The starting design was a nanobody that sat with all three CDR loops against a largely helical site on its target, an ArsR family transcriptional regulator from Burkholderiales.

Target sequence: MNEVDIVKALSALAQPVRLEMFRALTGAGRAGMTPGTMAQTLRVSPTALSFHLKELANSGLVTQERASRNIIYRSAPEEMNSILTFLSKHCCREIEEGAHADEDQAGMQ

Starting nanobody: QVQLQESGGGLVQAGGSLRLSCAASGTTLSIIIMGWYRQAPGKEREFVAAIGDGGSTDYADSVKGRFTISRDNAKNTVYLQMNSLKPEDTAVYYCAVEAAYRGSYETYQYWGQGTQVTVSS

A model of the two together, with the target as the first chain:
């Protein structure tokens, strides 16, 4: 993931409804959720939901699958892991890797 | 609660352009969707264009390619650039927003008072 992709993903999550939708989709796991289920669960208008889903899908954080007359949405854990990896490496003070002996660290720092 | 201040309507010749603006104020609300609807005499109100807080847009088929919606999130202001205007575009144009209170996911729709656009041939 490059910096532009990271900013897009973070921007998509920087909205309370979209954050809660992402959490709900993550909790739904492989089963995913339809737009109807999300609208009822979150009490969001169908119009607002449509725009939020566009933002999440465009960011890569959410995938969609057409199943008959329905569209099933799921969180994309691989994309989220990529974001966390980027933040860990570039935006956080050093993270202890749990490597073995301290002396070996001198060549790997 | 959201207050909407519309501007930019008026009389223009066919083929001309107008730019509508609508500023939303309401410090306790998150403005999710901003858009425009219109109502011609004797007709039902119809959707024109909308834009989400992330920049995704939607347009009615009758205005695609002629109208452009944009938004300034810092000012909570939506704009509708209307080019190549036709007499059929004559209507009262209403600003509409869909917003949520902080800590709530329920959305509420708010409407402006409308601004007249008249396109003469």
């Amino acid at each position: 993931m490059n910096e532009v992709d990271i900013v897009k993903a973070l921007s998509a999550l920087a909205q309370p409804v979209r954050l809660e939708m992402f959490r709900a989709l993550t909790g739904a796991g492989r089963a995913g959720m339809t737009p109807g289920t999300m609208a009822q669960t979150l009490r969001v208008s169908p119009t607002a939901l449509s725009f939020h889903l566009k933002e999440l899908a465009n960011s890569g954080l959410v995938t969609q699958e057409r199943a008959s007359r329905n569209i099933i949405y799921r969180s994309a854990p691989e994309e989220m892991n990529s974001i966390l990896t980027f933040l860990s490496k570039h935006c956080c003070r050093e993270i202890e890797e749990g490597a073995h002996a301290d002396e070996d660290q001198a060549g790997m720092q | 609660q959201v207050q909407l201040q519309e501007s930019g309507g008026g009389l223009v010749q066919a083929g001309g352009s107008l730019r509508l603006s609508c500023a939303a104020s309401g410090t306790t609300l998150s403005i999710i969707i901003m858009g425009w609807y219109r109502q011609a005499p004797g007709k039902e109100r119809e959707f024109v264009a909308a834009i989400g807080d992330g920049g995704s847009t939607d347009y009615a088929d009758s205005v695609k390619g002629r109208f452009t919606i944009s938004r300034d999130n810092a000012k909570n202001t939506v704009y509708l650039q209307m080019n190549s205007l036709k007499p059929e575009d004559t209507a009262v144009y209403y600003c509409a927003v869909e917003a949520a209170y902080r800590g709530s996911y329920e959305t509420y729709q708010y409407w402006g008072q409308g601004t007249q656009v008249t396109v003469s041939s």

Residues are numbered sequentially along each chain, not by an antibody scheme. Every structure and binding effect described here was predicted by computation, and none was measured.

The binder's Ile33 (CDR1), Ala50 and Ser56 (CDR2) gathered around the target's Phe51, while Ile32 rested against the target's His52. Ser56 also reached the target's Lys54 and hydrogen-bonded to its Glu55, and the binder's Asp53 formed a salt bridge with the target's Arg18. In CDR3, Tyr105 lay across the target's Pro16, Val17 and Glu20, while Glu98 and Glu106 held its loop residues Ser45 and Arg43.

## Trial 1: T107R

With T107R in CDR3, the nanobody was predicted to bind much more weakly. Thr107 had only grazed the target's Ser45 and Ala48, and the variant could not be placed reliably, so its contacts were unknown. A long, positive arginine may have been hard to accommodate so near the target's Arg43.

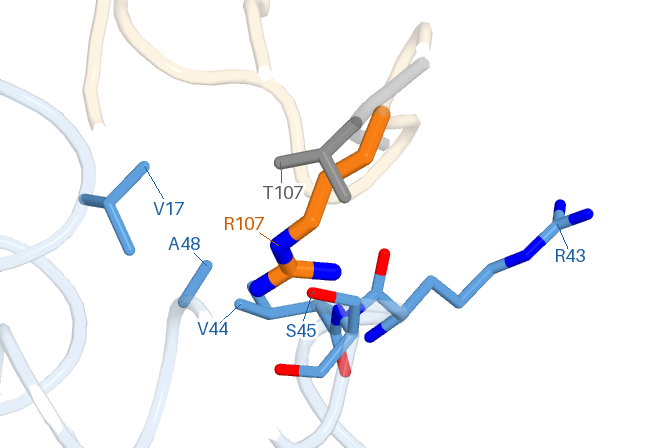
T107R near the target's Arg43, Ser45 and Ala48, laid onto the earlier pose, with the old side chain gray, the new one orange and target residues blue. In every panel, a dashed line is a polar contact in that particular model; the description keeps to bonds found in a majority of the models.

## Trial 2: G52W, G54D, Y105W

G52W and G54D in CDR2, together with Y105W in CDR3, made predicted binding much weaker. The glycines had lightly touched the target's Phe51 and Glu55, respectively, and Tyr105 had covered the patch around its Pro16. No dependable pose emerged. Crowding by either tryptophan, or repulsion between Asp54 and the target's Glu55, could have been responsible.

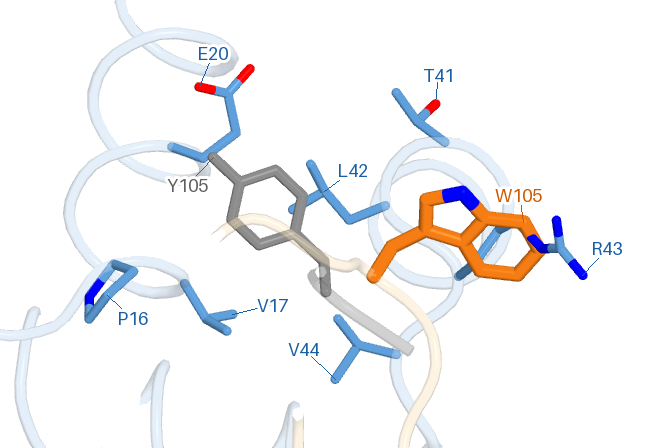
Y105W laid onto the earlier pose, with the target's Pro16, Val17 and Glu20.

## Trial 3: E98D

The CDR3 edit E98D gave a variant predicted to bind more weakly. Glu98 had hydrogen-bonded to the target's Ser45. Aspartate keeps the charge but is one methylene shorter, so reach may have mattered, although the variant's position was too uncertain to show whether the bond survived.

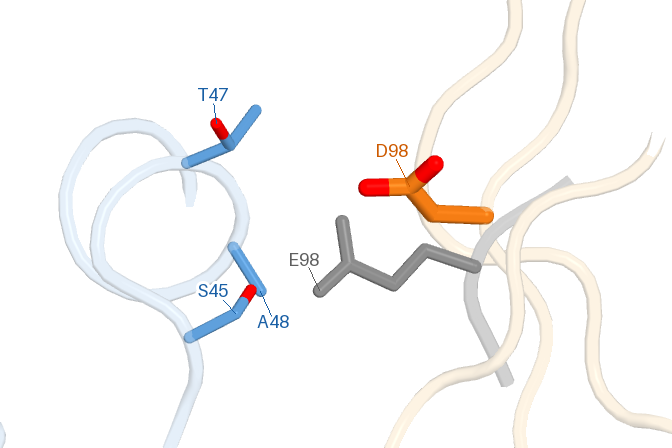
E98D beside the target's Ser45, Thr47 and Ala48.

## Trial 4: I32V, D53W, Y105D

Combining I32V, D53W and Y105D, one in each CDR, produced a nanobody predicted to bind far more weakly. Its pose was unresolved. The edits shortened the side chain against the target's His52, removed the charge paired with Arg18, and replaced an aromatic ring with an acid near Glu20. Any of these could have hurt.

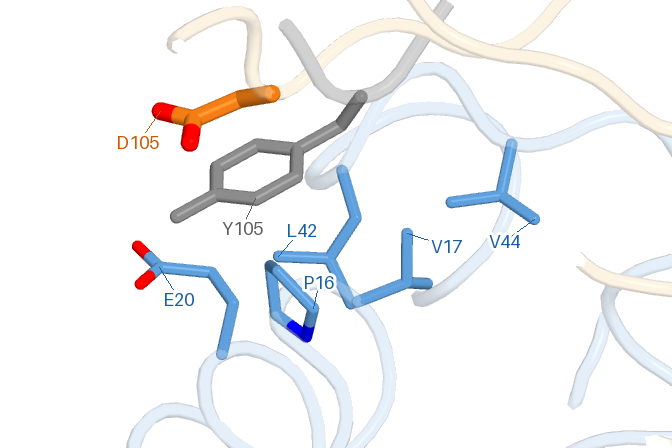
Y105D with the target's Pro16, Val17 and Glu20.

## Trial 5: G52L, G54L

When G52L and G54L were made together, predicted binding was much weaker, and no trustworthy arrangement was found. These CDR2 glycines had skimmed the target's Phe51 and Glu55. Glycine fits tight spaces and permits unusual backbone angles, so leucine at either position may have crowded the interface or bent the loop.

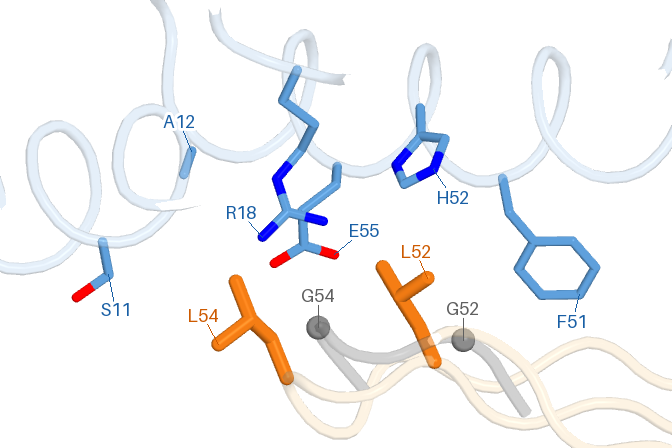
G52L and G54L near the target's Phe51, His52 and Glu55.

## Trial 6: I32N, G52I

The pair I32N and G52I was also predicted to bind much more weakly. Ile32 had offered a nonpolar surface to the target's His52, which polar asparagine would replace poorly, and isoleucine put a branched side chain into Gly52's spot beside the target's Phe51. Without a credible pose, both remained only possible causes.

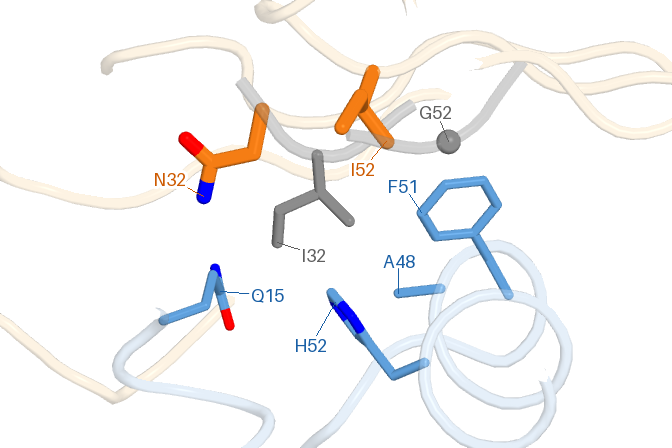
I32N and G52I with the target's Gln15, Phe51 and His52.

## Trial 7: I33V, G52Q, Y105F

A variant carrying I33V, G52Q and Y105F was predicted to bind more weakly, again with no settled pose. The first edit trimmed a side chain touching the target's Thr47, Ala48 and Phe51, and the last removed Tyr105's hydroxyl. Every variant that replaced Gly52 had now lost ground, suggesting little room there, but each had carried other edits.

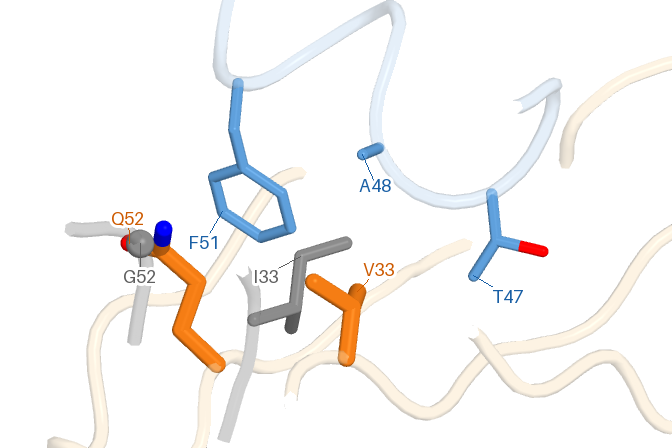
I33V and G52Q near the target's Thr47, Ala48 and Phe51.

## Trial 8: D53S

On its own, D53S in CDR2 left the nanobody predicted to bind more weakly. Neutral serine cannot reproduce Asp53's salt bridge with the target's Arg18. Losing that attraction was a reasonable explanation, though the new contacts could not be established.

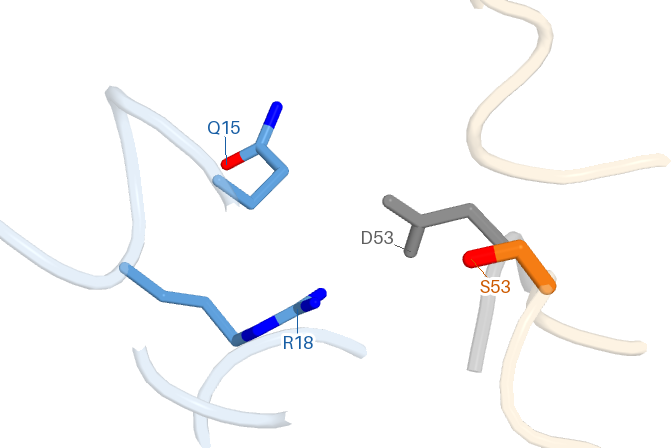
D53S with the target's Gln15 and Arg18.

## Trial 9: G54A

G54A left predicted binding about the same. Where Gly54 had brushed the target's Glu55, alanine made fuller contact, and the binder's Ser56 also settled against Glu55. The position evidently had room for a methyl group, but the extra contact brought no clear benefit. The starting nanobody remained the best design so far.

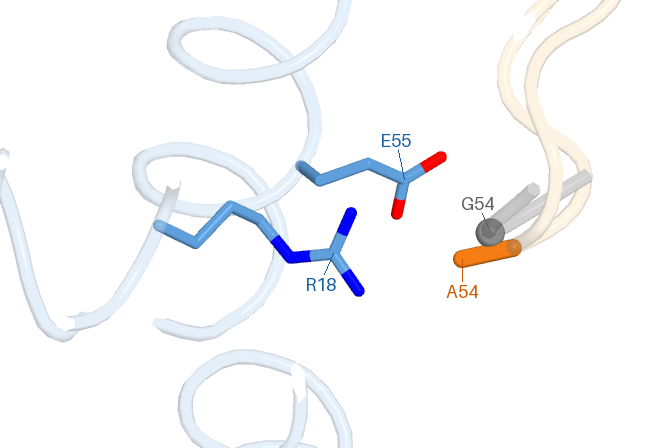
G54A beside the target's Arg18 and Glu55.

## Trial 10: E98P

Introducing E98P made the predicted binding far weaker. Proline cannot replace Glu98's side-chain hydrogen bond to the target's Ser45, and its ring restricts the backbone. The variant could not be positioned with confidence, but a distorted CDR3 might explain why it fared worse than the aspartate version.

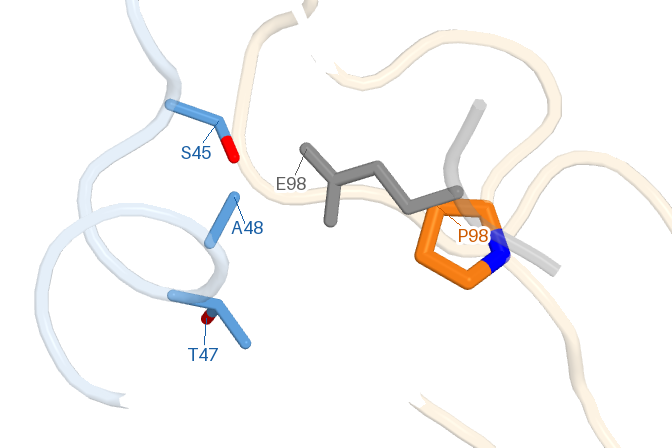
E98P near the target's Ser45, Thr47 and Ala48.

## Trial 11: G54N, S56F, S104T

With G54N and S56F in CDR2 and S104T in CDR3, the nanobody was predicted to bind much more tightly. Asn54 hydrogen-bonded to the target's Glu55 and to both the side chain and backbone of its Ser11, something an amide can do and alanine's methyl cannot. Phe56 gave up serine's hydrogen bonds to Glu55 but spread across the target's Phe51, Lys54, Glu55 and Asn58. Thr104 only grazed the target's Pro16, where serine had made no lasting contact.

Elsewhere, the binder's Ile32, Ile33 and Asp58 gained contact with the target's Gln15, His52 and Lys54, respectively. Ile33 left Thr47, and Asp53 lost its salt bridge to Arg18. The CDR2 edits seemed the likeliest contributors, though neither was tested alone. All three edits were carried forward in the best design so far.

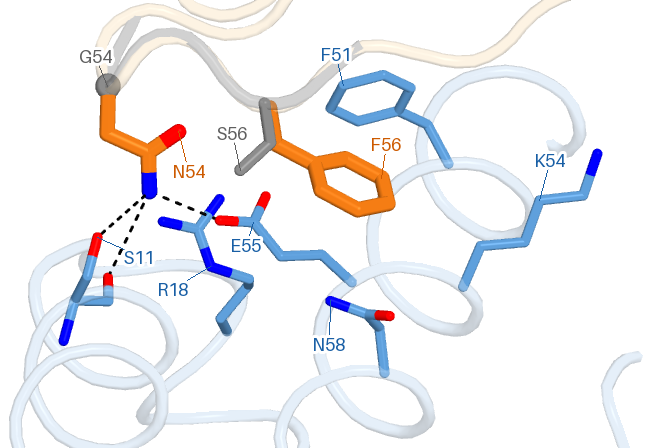
S56F and G54N with the target's Ser11, Phe51, Lys54, Glu55 and Asn58, the old binder laid onto the new pose.

## Trial 12: D53G, D58L

D53G and D58L, both in CDR2, were predicted to make binding weaker than in the best design so far. Gly53 lost aspartate's slight contact with the target's Gln15. Leu58 still lay against the target's Phe51 and Lys54 but could not keep the salt bridge to that lysine, a plausible cost. The binder's Tyr105 also left the target's Val17, and a new hydrogen bond from Thr107 to the backbone of the target's Ser45 did not compensate.

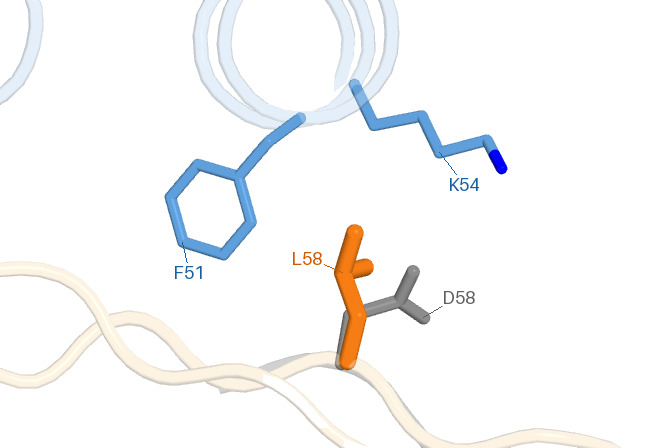
D58L with the target's Phe51 and Lys54.

## Trial 13: F56S, E98D

Pairing the reversal F56S with E98D gave a design predicted to bind much more weakly. Ser56 hydrogen-bonded to the target's Glu55 but lost the ring's broad contact. The binder's Asn54 also let go of the target's Ser11, and Ile32 of Gln15, although framework Tyr37 gained a hydrogen bond to the target's Thr47.

Asp98 kept glutamate's contacts with the target's Ser45 and Ala48, which pointed toward the missing phenylalanine as a cause. However, E98D alone had weakened predicted binding earlier, so both edits may have contributed.

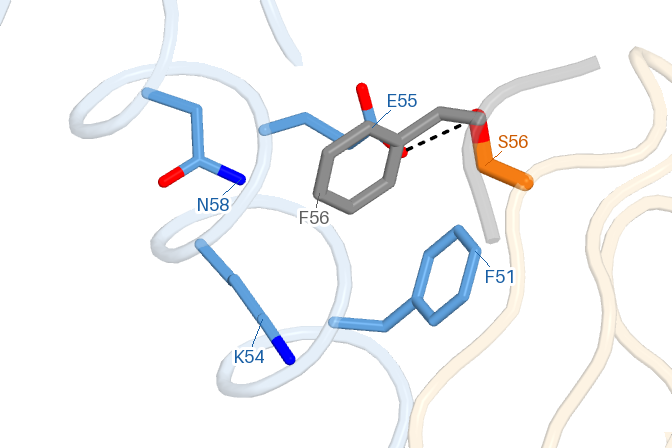
F56S with the target's Phe51, Lys54, Glu55 and Asn58.

## Trial 14: I33V

Made alone, I33V in CDR1 yielded a nanobody predicted to bind more tightly. Valine kept isoleucine's contact with the target's Phe51 but withdrew from Ala48 and His52. The binder's Glu98 then lay against His52 and hydrogen-bonded to it instead of Ser45, while Asp53 gained a hydrogen bond to the target's Gln15. Removing one carbon may have made room for this rearrangement.

The edit was kept in the best design so far. Its result in trial 7 had differed, perhaps because of the accompanying edits or the earlier background.

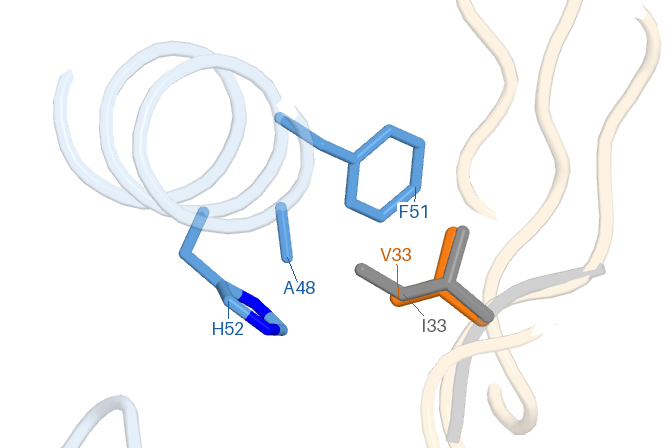
I33V beside the target's Ala48, Phe51 and His52.

## Trial 15: V33Y, Y105V, Q109T

After V33Y in CDR1 and Y105V and Q109T in CDR3, predicted binding was far weaker. Tyr33 touched the target's Ala48 as well as Phe51, but restored bulk where trimming had helped. Val105 kept the target's Pro16 and Glu20 while losing Val17 and Leu42. Thr109 retained glutamine's hydrogen bond to the target's Ser45 but not the one to Thr47. Crowding and shortened reach were both plausible and could not be separated.

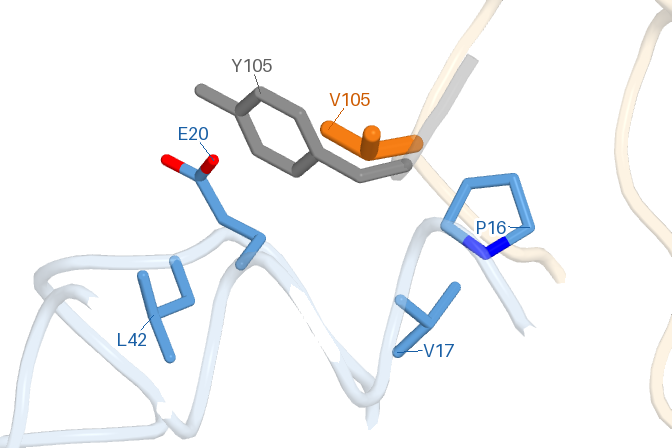
Y105V with the target's Pro16, Val17, Glu20 and Leu42.

## Trial 16: Y101R, T104D

With Y101R and T104D in CDR3, the design was predicted to bind more tightly, and both edits were kept. Position 101 made no persistent target contact before or after, and Asp104 brushed the target's Pro16 as threonine had. The binder's Tyr105 even lost contact with the target's Leu42, and Gln109 its hydrogen bond to Thr47. The contacts did not explain the gain.

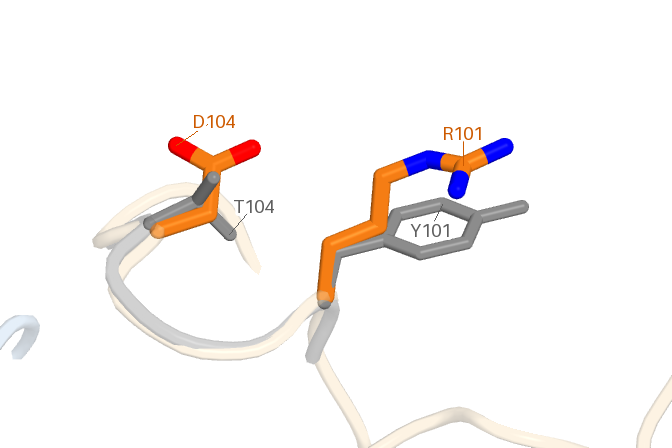
T104D and Y101R, with no target residue close enough to be drawn.

## The resulting design

The best design overall came from trial 16 and carried I33V, G54N, S56F, Y101R and T104D. It was predicted to bind much more tightly than the start, with a confidently modelled interface.

Final nanobody: QVQLQESGGGLVQAGGSLRLSCAASGTTLSIIVMGWYRQAPGKEREFVAAIGDNGFTDYADSVKGRFTISRDNAKNTVYLQMNSLKPEDTAVYYCAVEAARRGDYETYQYWGQGTQVTVSS

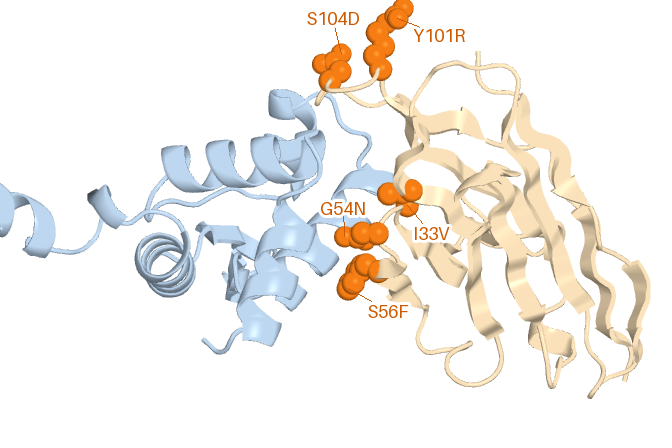
The whole final complex, with the target pale blue, the binder pale orange and side chains that differ from the start shown as orange spheres.

## What this target wants from a binder

The predictions favored surrounding the target's Phe51 with small nonpolar side chains at binder positions 33 and 50 and an aromatic ring at 56. At 33, valine did better than isoleucine. Around this core, the preferred design used polar partners: Asn54 for the target's Ser11 and Glu55, Asp53 for Gln15, Asp58 for Lys54, and Glu98 for His52. The binder's Tyr105 covered the target's Pro16 and Glu20, while Glu106 and Gln109 held the loop at Arg43 and Ser45, although these three positions were never tested alone.

The clearest edits to avoid were arginine at 107, aspartate or proline at 98, and serine at 53, each of which weakened the starting design's predicted binding by itself. More tentatively, since the evidence came from combined edits, the predictions favored keeping glycine at 52, the acid at 58 and tyrosine at 105, and avoiding a bulky ring at 33.